The target is an MbtH domain protein from bacteria, a member of a family of small proteins best known as partners of the enzymes that build nonribosomal peptides.

Target sequence: MDQLITQLLTGNHPVLFEPRTEDINEIKERLNQGFVFIKFTETQGGTELGVNVDGQLTRLNEGNFETNQGAIQVVGTCELNFQKVRCIADIDLSTRQGIGRIELLQEL

The binder is a 72-residue minibinder made of helices, and its second helix does nearly all the work at the interface.

Starting binder: SNDPILRTLRRILKIIRAKMKIVRRKMAIAKKSGDAAELAILKRIHTNLEREEYEVKQKIRYRIMELEREAQ

Computed backbone of the complex, before any changes:
């Protein structure tokens, strides 16, 4: 198993939500059914995951995008080094920082 | 490395990045002209290109790891 994946499977890690746009409607659209970047910041050079958002598991109702207040939970899937993983990230909208982890979805 | 799989993947990555540059230019034009419908289409195209870029980058990363294992 990849050493980076082993590292991220263990416990919870600091993350940064990188929306790559300042358009509130686009941010909501990406989070509802789209693709976002979640960066794990404590790896060497950081590890940016491209996450295909699961709109049924993602919880946005505790966040206020107009005021950038509250927290959301982003849940989605991504490929990291040919392994399909689930990414779960709790994000504070005011800082775009939070805590995340990965889970394996397929055995190699 | 002279690996043909890496050459192909890097060429694909270069093409995706070139497409994203074109889309970003079109997005800037649409935003300046106030064409909200066109801008929405272009944003979706750009998001899909970001996804493709990410996927190709993961394939490149994995292929490099394979080649390193084979050299040991």
């Amino acid at each position: 198993m990849d050493q980076l994946i082993t590292q991220l499977l263990t416990g919870n890690h600091p993350v940064l939500f990188e929306p790559r746009t300042e358009d509130i409607n686009e941010i909501k659209e990406r989070l509802n059914q789209g693709f976002v970047f979640i960066k794990f910041t404590e790896t060497q050079g950081g590890t940016e995951l491209g996450v295909n958002v699961d709109g049924q598991l993602t919880r946005l109702n505790e966040g206020n995008f107009e005021t950038n207040q509250g927290a959301i939970q982003v849940v989605g899937t991504c490929e990291l080094n040919f392994q399909k993983v689930r990414c779960i990230a709790d994000i504070d909208l005011s800082t775009r920082q939070g805590i995340g982890r990965i889970e394996l979805l397929q055995e190699l | 490395s002279n690996d043909p799989i890496l050459r192909t993947l890097r060429r694909i990555l270069k093409i995706i990045r070139a497409k994203m540059k074109i889309v970003r230019r079109k997005m800037a034009i649409a935003k300046k002209s106030g064409d909200a419908a066109e801008l929405a289409i272009l944003k979706r195209i750009h998001t899909n290109l970001e996804r493709e870029e990410y996927e190709v980058k993961q394939k490149i990363r994995y292929r490099i790891m394979e080649l390193e294992r084979e050299a040991q």

The site combines a strand surface with the helix and loops beside it. Target Phe35, Phe37, Leu49 and Gly50 offer a mostly greasy patch. Around it lie charged residues (Arg20, Asp23, Glu26, Arg30, Glu79), with Asn81 and Phe82 at the far end. On the binder, Lys43 and Glu50 pair with target charges, Arg51 and Tyr54 cover the strands, and Gln58, Lys59, Arg61 and Tyr62 reach the Asn81-Phe82 end.

Structures and effects here are all computed, not measured: every verdict rests on how a structure prediction model scores the interface. Each step starts from the current lead, which at first is the starting binder.

## Step 1: Lys43Glu, Glu50Met and Arg61Phe

Together, Lys43Glu, Glu50Met and Arg61Phe are predicted to be affinity-reducing, so the lead stays. All three sit on helix 2. Lys43 had paired with target Asp23 and Glu26, Glu50 with Arg20 and Arg30, and Arg61 had hydrogen-bonded to Asn81. The model cannot place the variant reliably, so its new contacts are unreadable. A likely factor is charge: Glu43 would face acidic residues, and Met50 cannot form a salt bridge.

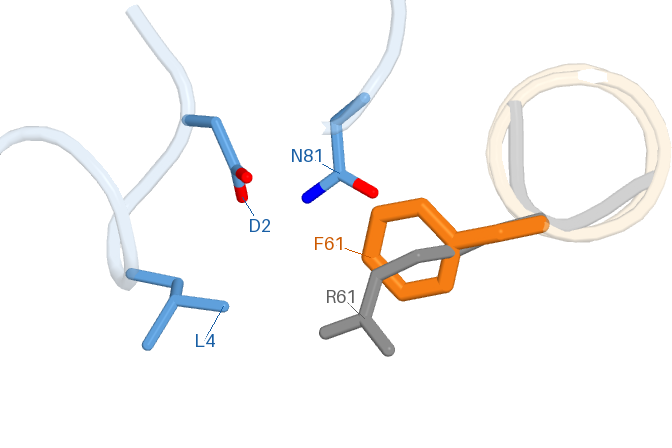
Arg61Phe laid onto the earlier design's pose, with the old side chain gray, the new one orange, and target Asp2, Leu4 and Asn81 blue. The close-ups each come from a single predicted structure, whose polar contacts are dashed; the description keeps to bonds found in a majority of the models.

## Step 2: Tyr54Lys and Met65Glu

Following Tyr54Lys and Met65Glu, the target is predicted to be bound worse than by the current lead, which is kept. Tyr54 had covered target Leu49, Gly50 and Glu79 and hydrogen-bonded to the backbone of Glu79; Met65 only brushed Asp2 and Asn81. The variant's pose is uncertain. Perhaps a flexible, charged Lys is a poor replacement for a broad aromatic ring on this surface.

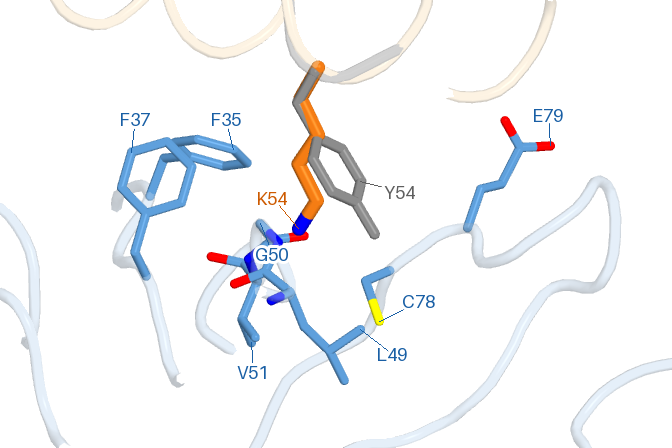
Tyr54Lys laid onto the earlier design's pose, near target Phe35, Phe37, Leu49, Gly50, Val51, Cys78 and Glu79.

## Step 3: Glu50Asp and Tyr54Asp

The variant with Glu50Asp and Tyr54Asp is predicted to be affinity-lowering, and the lead does not change. Glu50 had bridged to target Arg20 and Arg30 while lying against Phe37, and Tyr54 had its place over Leu49 and Gly50. Again the model commits to no clear arrangement. Asp50 keeps the charge but is shorter, while Asp54 loses the ring entirely; that second loss may matter more, though the two were not separated.

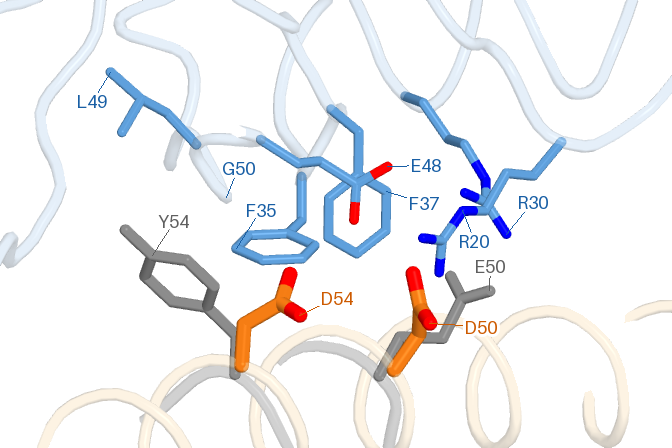
Tyr54Asp and Glu50Asp laid onto the earlier design's pose, near target Arg20, Arg30, Phe35, Phe37, Glu48, Leu49 and Gly50.

## Step 4: Arg51Glu and Tyr62Leu

Probably, Arg51Glu and Tyr62Leu leave the binder holding the target less tightly, by the model's estimate, and the lead stands. Arg51 had rested on target Phe35 and hydrogen-bonded to Asn52, and Tyr62 had stacked against Phe82. Neither new side chain can be placed with confidence. One plausible reason is that Glu51 reverses the charge and is shorter than Arg.

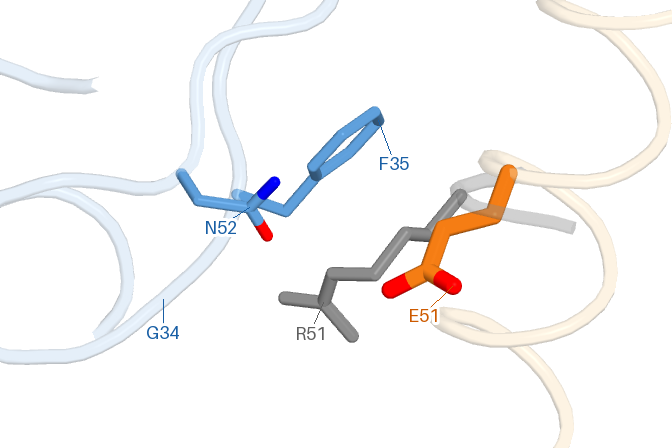
Arg51Glu beside target Gly34, Phe35 and Asn52.

## Step 5: Met27Arg and Lys59Arg

The predicted binding call for Met27Arg and Lys59Arg is a gain, and a large one; this variant becomes the current lead. Met27, on helix 1, had no steady contact with the target. Arg27 forms a salt bridge with target Glu26, despite sitting near the like-charged Arg30. On helix 2, Arg59 stays against Phe82, as Lys59 did, and adds a salt bridge with Glu79. The likely benefit is positive charge meeting acidic residues, though the share of each change is unknown.

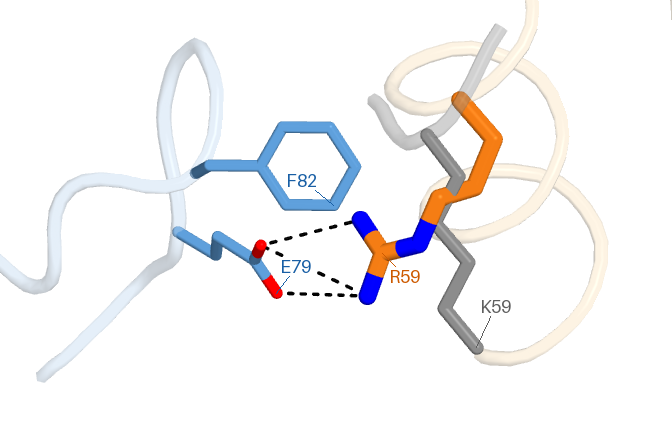
Lys59Arg beside target Glu79 and Phe82.

## Step 6: Lys43Asp, Arg51Gln and Met65Ser

Lys43Asp, Arg51Gln and Met65Ser are together predicted to be strongly affinity-reducing, and the lead is unchanged. Lys43 had bridged to target Asp23 and lain along Glu26, Arg51 had held Phe35 and Asn52, and Met65 had made only light contact with Asp2 and Asn81. The modelled complex loses its definition. Asp43 probably hurts by putting negative charge next to negative charge.

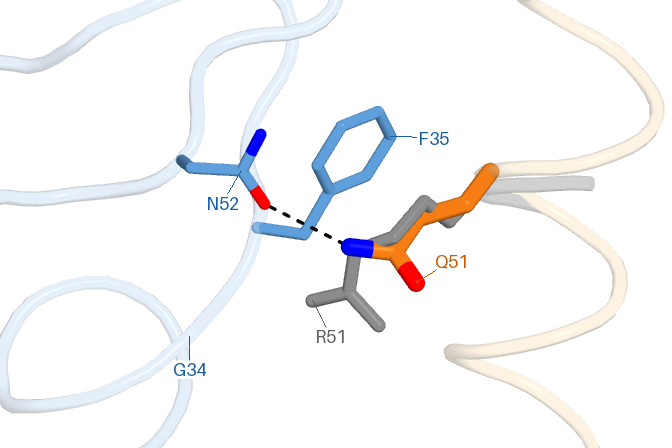
Arg51Gln beside target Gly34, Phe35 and Asn52.

## Step 7: Arg27Lys and Arg51Tyr

Following Arg27Lys and Arg51Tyr, the target is predicted to be bound far worse than by the current lead, which remains. Arg27 had its salt bridge with target Glu26, and Arg51 its contacts with Phe35 and Asn52. Neither replacement has a trustworthy position. Lys27 would keep the positive charge while Tyr51 gives one up, so position 51 is the likelier suspect, but the pair was not split.

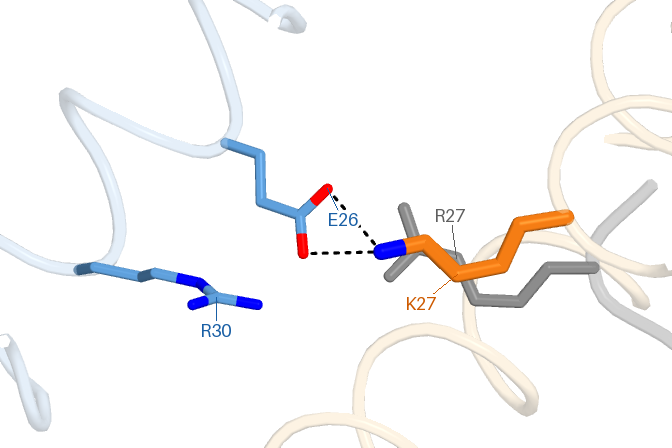
Arg27Lys beside target Glu26 and Arg30.

## Step 8: Arg51His, Tyr54Phe and Tyr62Phe

The variant with Arg51His, Tyr54Phe and Tyr62Phe is predicted to be strongly affinity-lowering, so it is dropped. In the lead, Tyr54 spans target Phe35, Phe37, Leu49 and Gly50 and hydrogen-bonds to the backbone of Glu79. Arg51 holds Phe35 and Asn52, and Tyr62 lies on Phe82. The new pose is unclear. Phe54 keeps the ring but has no hydroxyl, so it cannot make that hydrogen bond, which may be part of the cost.

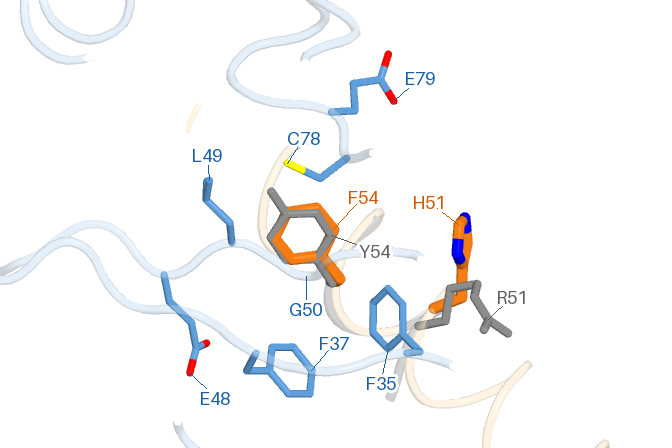
Tyr54Phe and Arg51His near target Phe35, Phe37, Glu48, Leu49, Gly50, Cys78 and Glu79.

## Step 9: Glu50Leu, Tyr54Phe and Arg59Leu

Probably, Glu50Leu, Tyr54Phe and Arg59Leu leave the binder gripping the target much less tightly, according to the model, and the lead holds. Glu50 had bridged to target Arg30, Arg59 to Glu79, and Tyr54 had its hydrogen bond to the backbone of Glu79. No reliable pose replaces them. The common thread is lost polarity: none of the three new side chains can form a salt bridge or hydrogen bond.

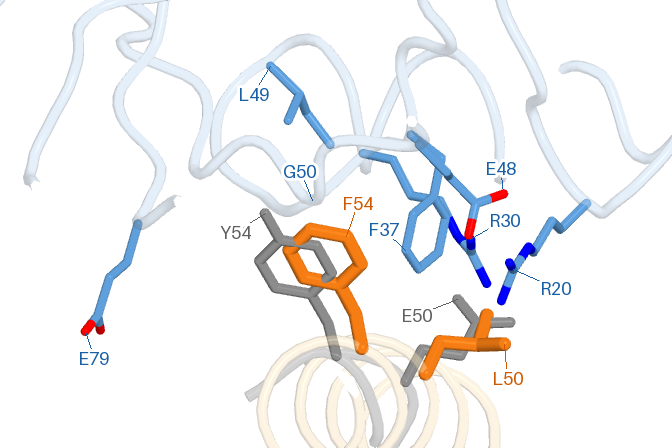
Tyr54Phe and Glu50Leu laid onto the earlier design's pose, near target Arg20, Arg30, Phe37, Glu48, Leu49, Gly50 and Glu79.

## Step 10: Lys43Arg and Thr47Gln

The predicted binding call for Lys43Arg and Thr47Gln is a gain, and this variant takes over as the current lead. Arg43 still lies along target Glu26 but trades its salt bridge with Asp23 for one with Glu29. Thr47 had touched Arg30 and Phe35 only lightly; Gln47 rests on Arg30 and hydrogen-bonds to the backbone of Phe35. Elsewhere, the binder's Glu53 loses a salt bridge with Arg20. The longer Gln47 probably helps by reaching more of the target.

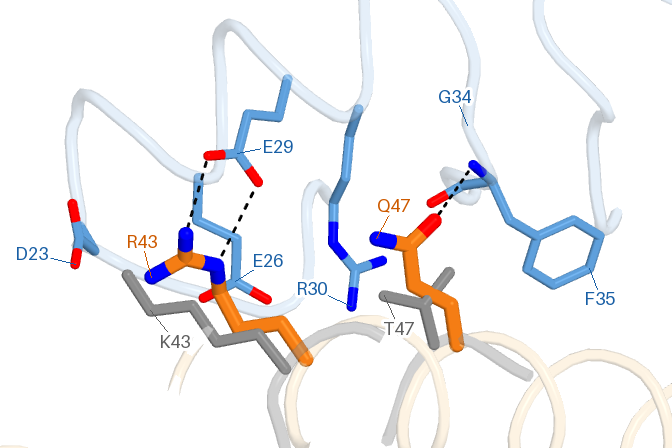
Lys43Arg and Thr47Gln near target Asp23, Glu26, Glu29, Arg30, Gly34 and Phe35.

## Step 11: Gln47His and Met65Arg

Gln47His and Met65Arg are together predicted to be strongly affinity-reducing, and the lead stays. Locally this is a surprise. His47 keeps the hydrogen bond to the backbone of target Phe35 and lies against both Phe35 and Arg30, while Arg65 gains a salt bridge with Asp2. Elsewhere, Arg43 loses its bridge to Glu29 and Glu50 its contact with Phe35. Those losses may contribute, but the contacts do not fully account for so large a drop.

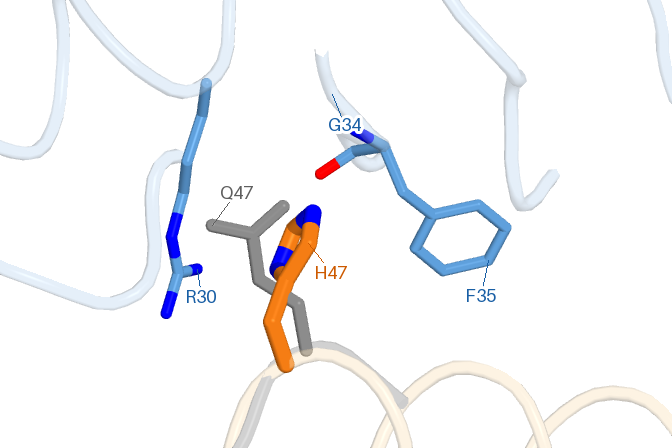
Gln47His beside target Arg30, Gly34 and Phe35.

## Step 12: Arg61Lys, Tyr62Glu and Glu66Gln

Following Arg61Lys, Tyr62Glu and Glu66Gln, the target is predicted to be bound better than by the previous lead, and this variant replaces it. Lys61 keeps the hydrogen bond to target Asn81. Glu62 stays against Phe82, as Tyr62 did, and adds a hydrogen bond to its backbone. Residue 66, which had no steady contact as Glu, now meets Phe82 as Gln, and the binder's Met65 joins it there. Removing a charge at 66 may make it easier to sit beside an aromatic ring.

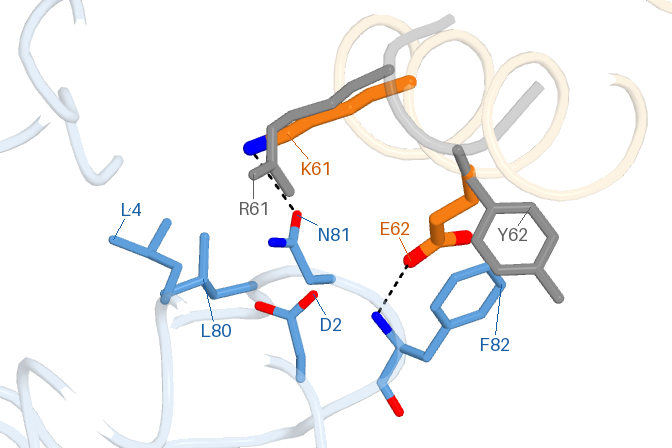
Arg61Lys and Tyr62Glu near target Asp2, Leu4, Leu80, Asn81 and Phe82.

## Step 13: Arg43Gln and Glu62Asp

The variant with Arg43Gln and Glu62Asp is predicted to be strongly affinity-lowering, so the lead is kept. Gln43 still lies along target Glu26 but loses the salt bridge with Glu29. Asp62 remains against Phe82 but gives up the hydrogen bond to its backbone and comes close to the like-charged Glu79. Nearby, Gln47 shifts from Arg30 towards Gly34 and Phe35, and Gln66 leaves Phe82. Asp is one carbon shorter than Glu, which may explain the lost hydrogen bond.

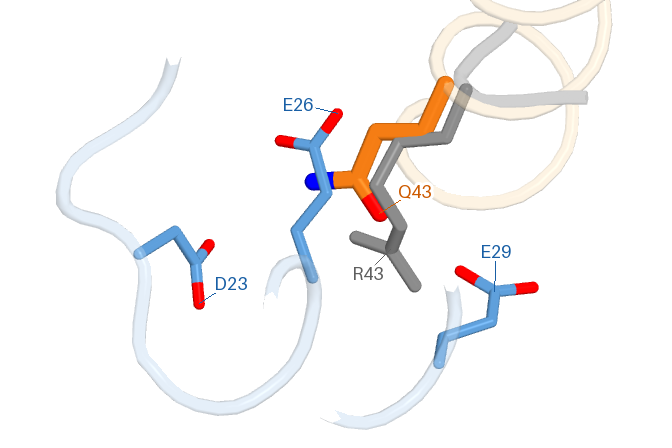
Arg43Gln beside target Asp23, Glu26 and Glu29.

## Step 14: Arg59Gly and Lys61Glu

Probably, Arg59Gly and Lys61Glu leave the binder holding the target much less tightly, in the model's view, and the lead is unchanged. Arg59 had bridged to target Glu79, and Lys61 had hydrogen-bonded to Asn81. The variant has no dependable pose. Gly59 has no side chain with which to answer Glu79, which is a reasonable partial explanation.

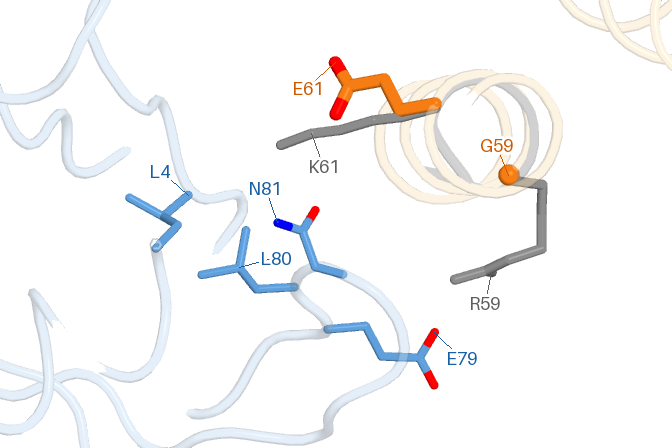
Lys61Glu and Arg59Gly laid onto the earlier design's pose, near target Leu4, Glu79, Leu80 and Asn81.

## Step 15: Arg43Pro and Arg44Gln

The predicted binding call for Arg43Pro and Arg44Gln is essentially no change, and the lead stays in place. Pro43 only grazes target Glu26 and loses the salt bridge with Glu29. Arg44 had made slight contact with Gln33, and Gln44 makes none that lasts. Meanwhile the binder's Tyr54 gains contact with Phe37, which may offset the loss. The contacts alone do not settle why the balance comes out even.

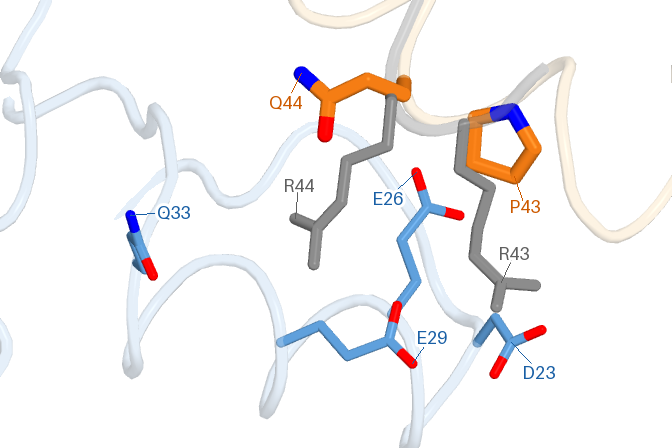
Arg43Pro and Arg44Gln near target Asp23, Glu26, Glu29 and Gln33.

## Step 16: Arg51Ser, Tyr54Lys and Lys57Met

Arg51Ser, Tyr54Lys and Lys57Met are together predicted to be strongly affinity-reducing, and the lead remains. Arg51 had held target Phe35 and Asn52, Tyr54 had covered Phe35, Leu49 and Gly50, and Lys57 had made slight contact with Glu48. The model finds no convincing arrangement for the variant. Ser51 is probably too small to cover Phe35 as Arg does.

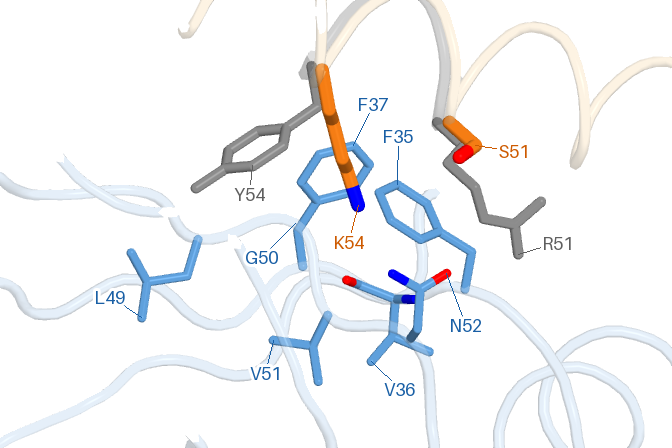
Tyr54Lys and Arg51Ser laid onto the earlier design's pose, near target Phe35, Val36, Phe37, Leu49, Gly50, Val51 and Asn52.

## Step 17: Arg51Gln and Gln58Met

Following Arg51Gln and Gln58Met, the target is predicted to be bound far worse than by the current lead, which stands. This time the pose is readable. Gln51 still meets target Phe35 and hydrogen-bonds to Asn52, as Arg51 did. Gln58, however, had hydrogen-bonded to the backbone of Asn81, and Met58 lies against Leu80 instead. The lost hydrogen bond is the clearest visible difference, though the charge removed at 51 could also count.

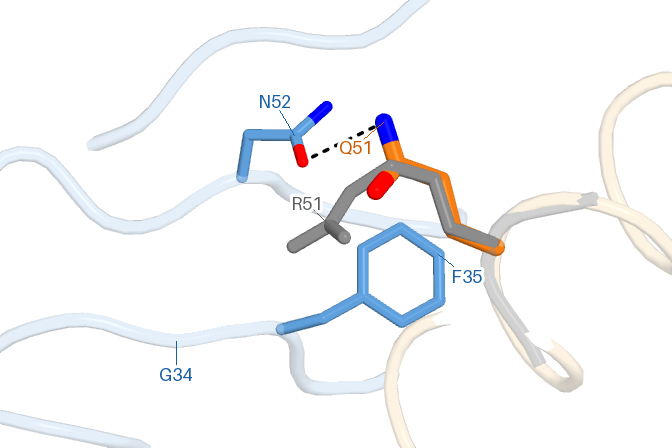
Arg51Gln beside target Gly34, Phe35 and Asn52.

## Step 18: Gln47Val and Gln66Met

The variant with Gln47Val and Gln66Met is predicted to be affinity-enhancing, and it becomes the current lead. Val47 stays against target Arg30 but gives up the hydrogen bond to the backbone of Phe35. Met66 stays on Phe82. Elsewhere, Tyr54 gains contact with Phe37 while Glu50 loses Phe35. Met is greasier than Gln and may suit the ring of Phe82 better; evidently the hydrogen bond at 47 is not essential in the model.

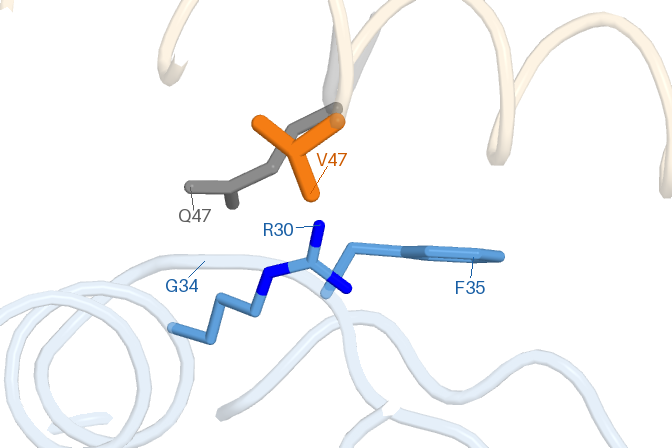
Gln47Val beside target Arg30, Gly34 and Phe35.

## The best design

The variant from step 18 is the best overall, and is predicted to bind far better than the starting binder. It carries Met27Arg, Lys43Arg, Thr47Val, Lys59Arg, Arg61Lys, Tyr62Glu and Glu66Met.

Final binder: SNDPILRTLRRILKIIRAKMKIVRRKRAIAKKSGDAAELAILRRIHVNLEREEYEVKQRIKERIMMLEREAQ

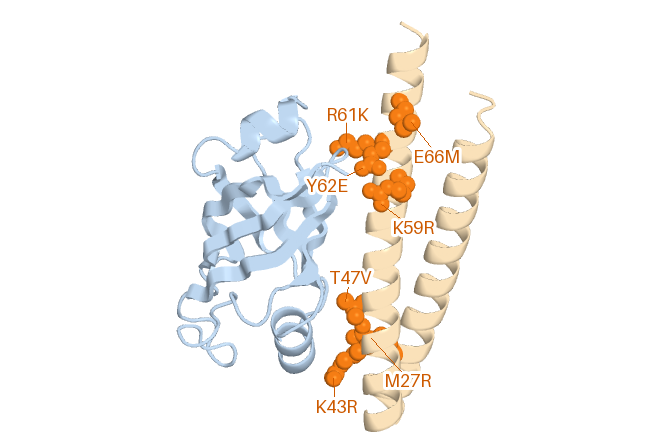
The whole final complex, with the target pale blue, the binder pale orange, and the side chains that differ from the start shown as orange spheres.

## What this target wants from a binder

The predictions favor a helix with a polar, ring-bearing center and well-matched charges around it. Every step made several changes at once, so these lessons are tendencies, not isolated effects.

At the center, Tyr54 covers target Phe35, Phe37, Leu49 and Gly50 and hydrogen-bonds to the backbone of Glu79. Every set that replaced it, with Lys, Asp or Phe, fared worse. Beside it, Arg51 serves Phe35 and Asn52, and no set that changed it did well, even when Gln kept both contacts. Glu50 suits Arg30; sets with Asp, Met or Leu there all lost ground.

Around the edge, positive charge suits the target's acidic residues: Arg27 for Glu26, and Arg59 for Glu79. Position 43 also favors Arg, near Asp23, Glu26 and Glu29, and acidic residues there are best avoided. Yet Pro43 came out about even, so that charge looks helpful rather than essential.

At the far end, Gln58 should keep its hydrogen bond to the backbone of Asn81, and position 61 favors Lys or Arg over Phe or Glu. Glu62 looks better than the shorter Asp. Met65 and Met66 give Phe82 greasy company, and sets that changed Met65 did poorly. Position 47 is more forgiving: Gln and then Val both came with gains, while His came with a loss the contacts only partly explain.

Above all, the predictions warn against placing acidic side chains beside the target's own acids, and against giving up the polar groups of Tyr54 and Gln58 for purely greasy ones.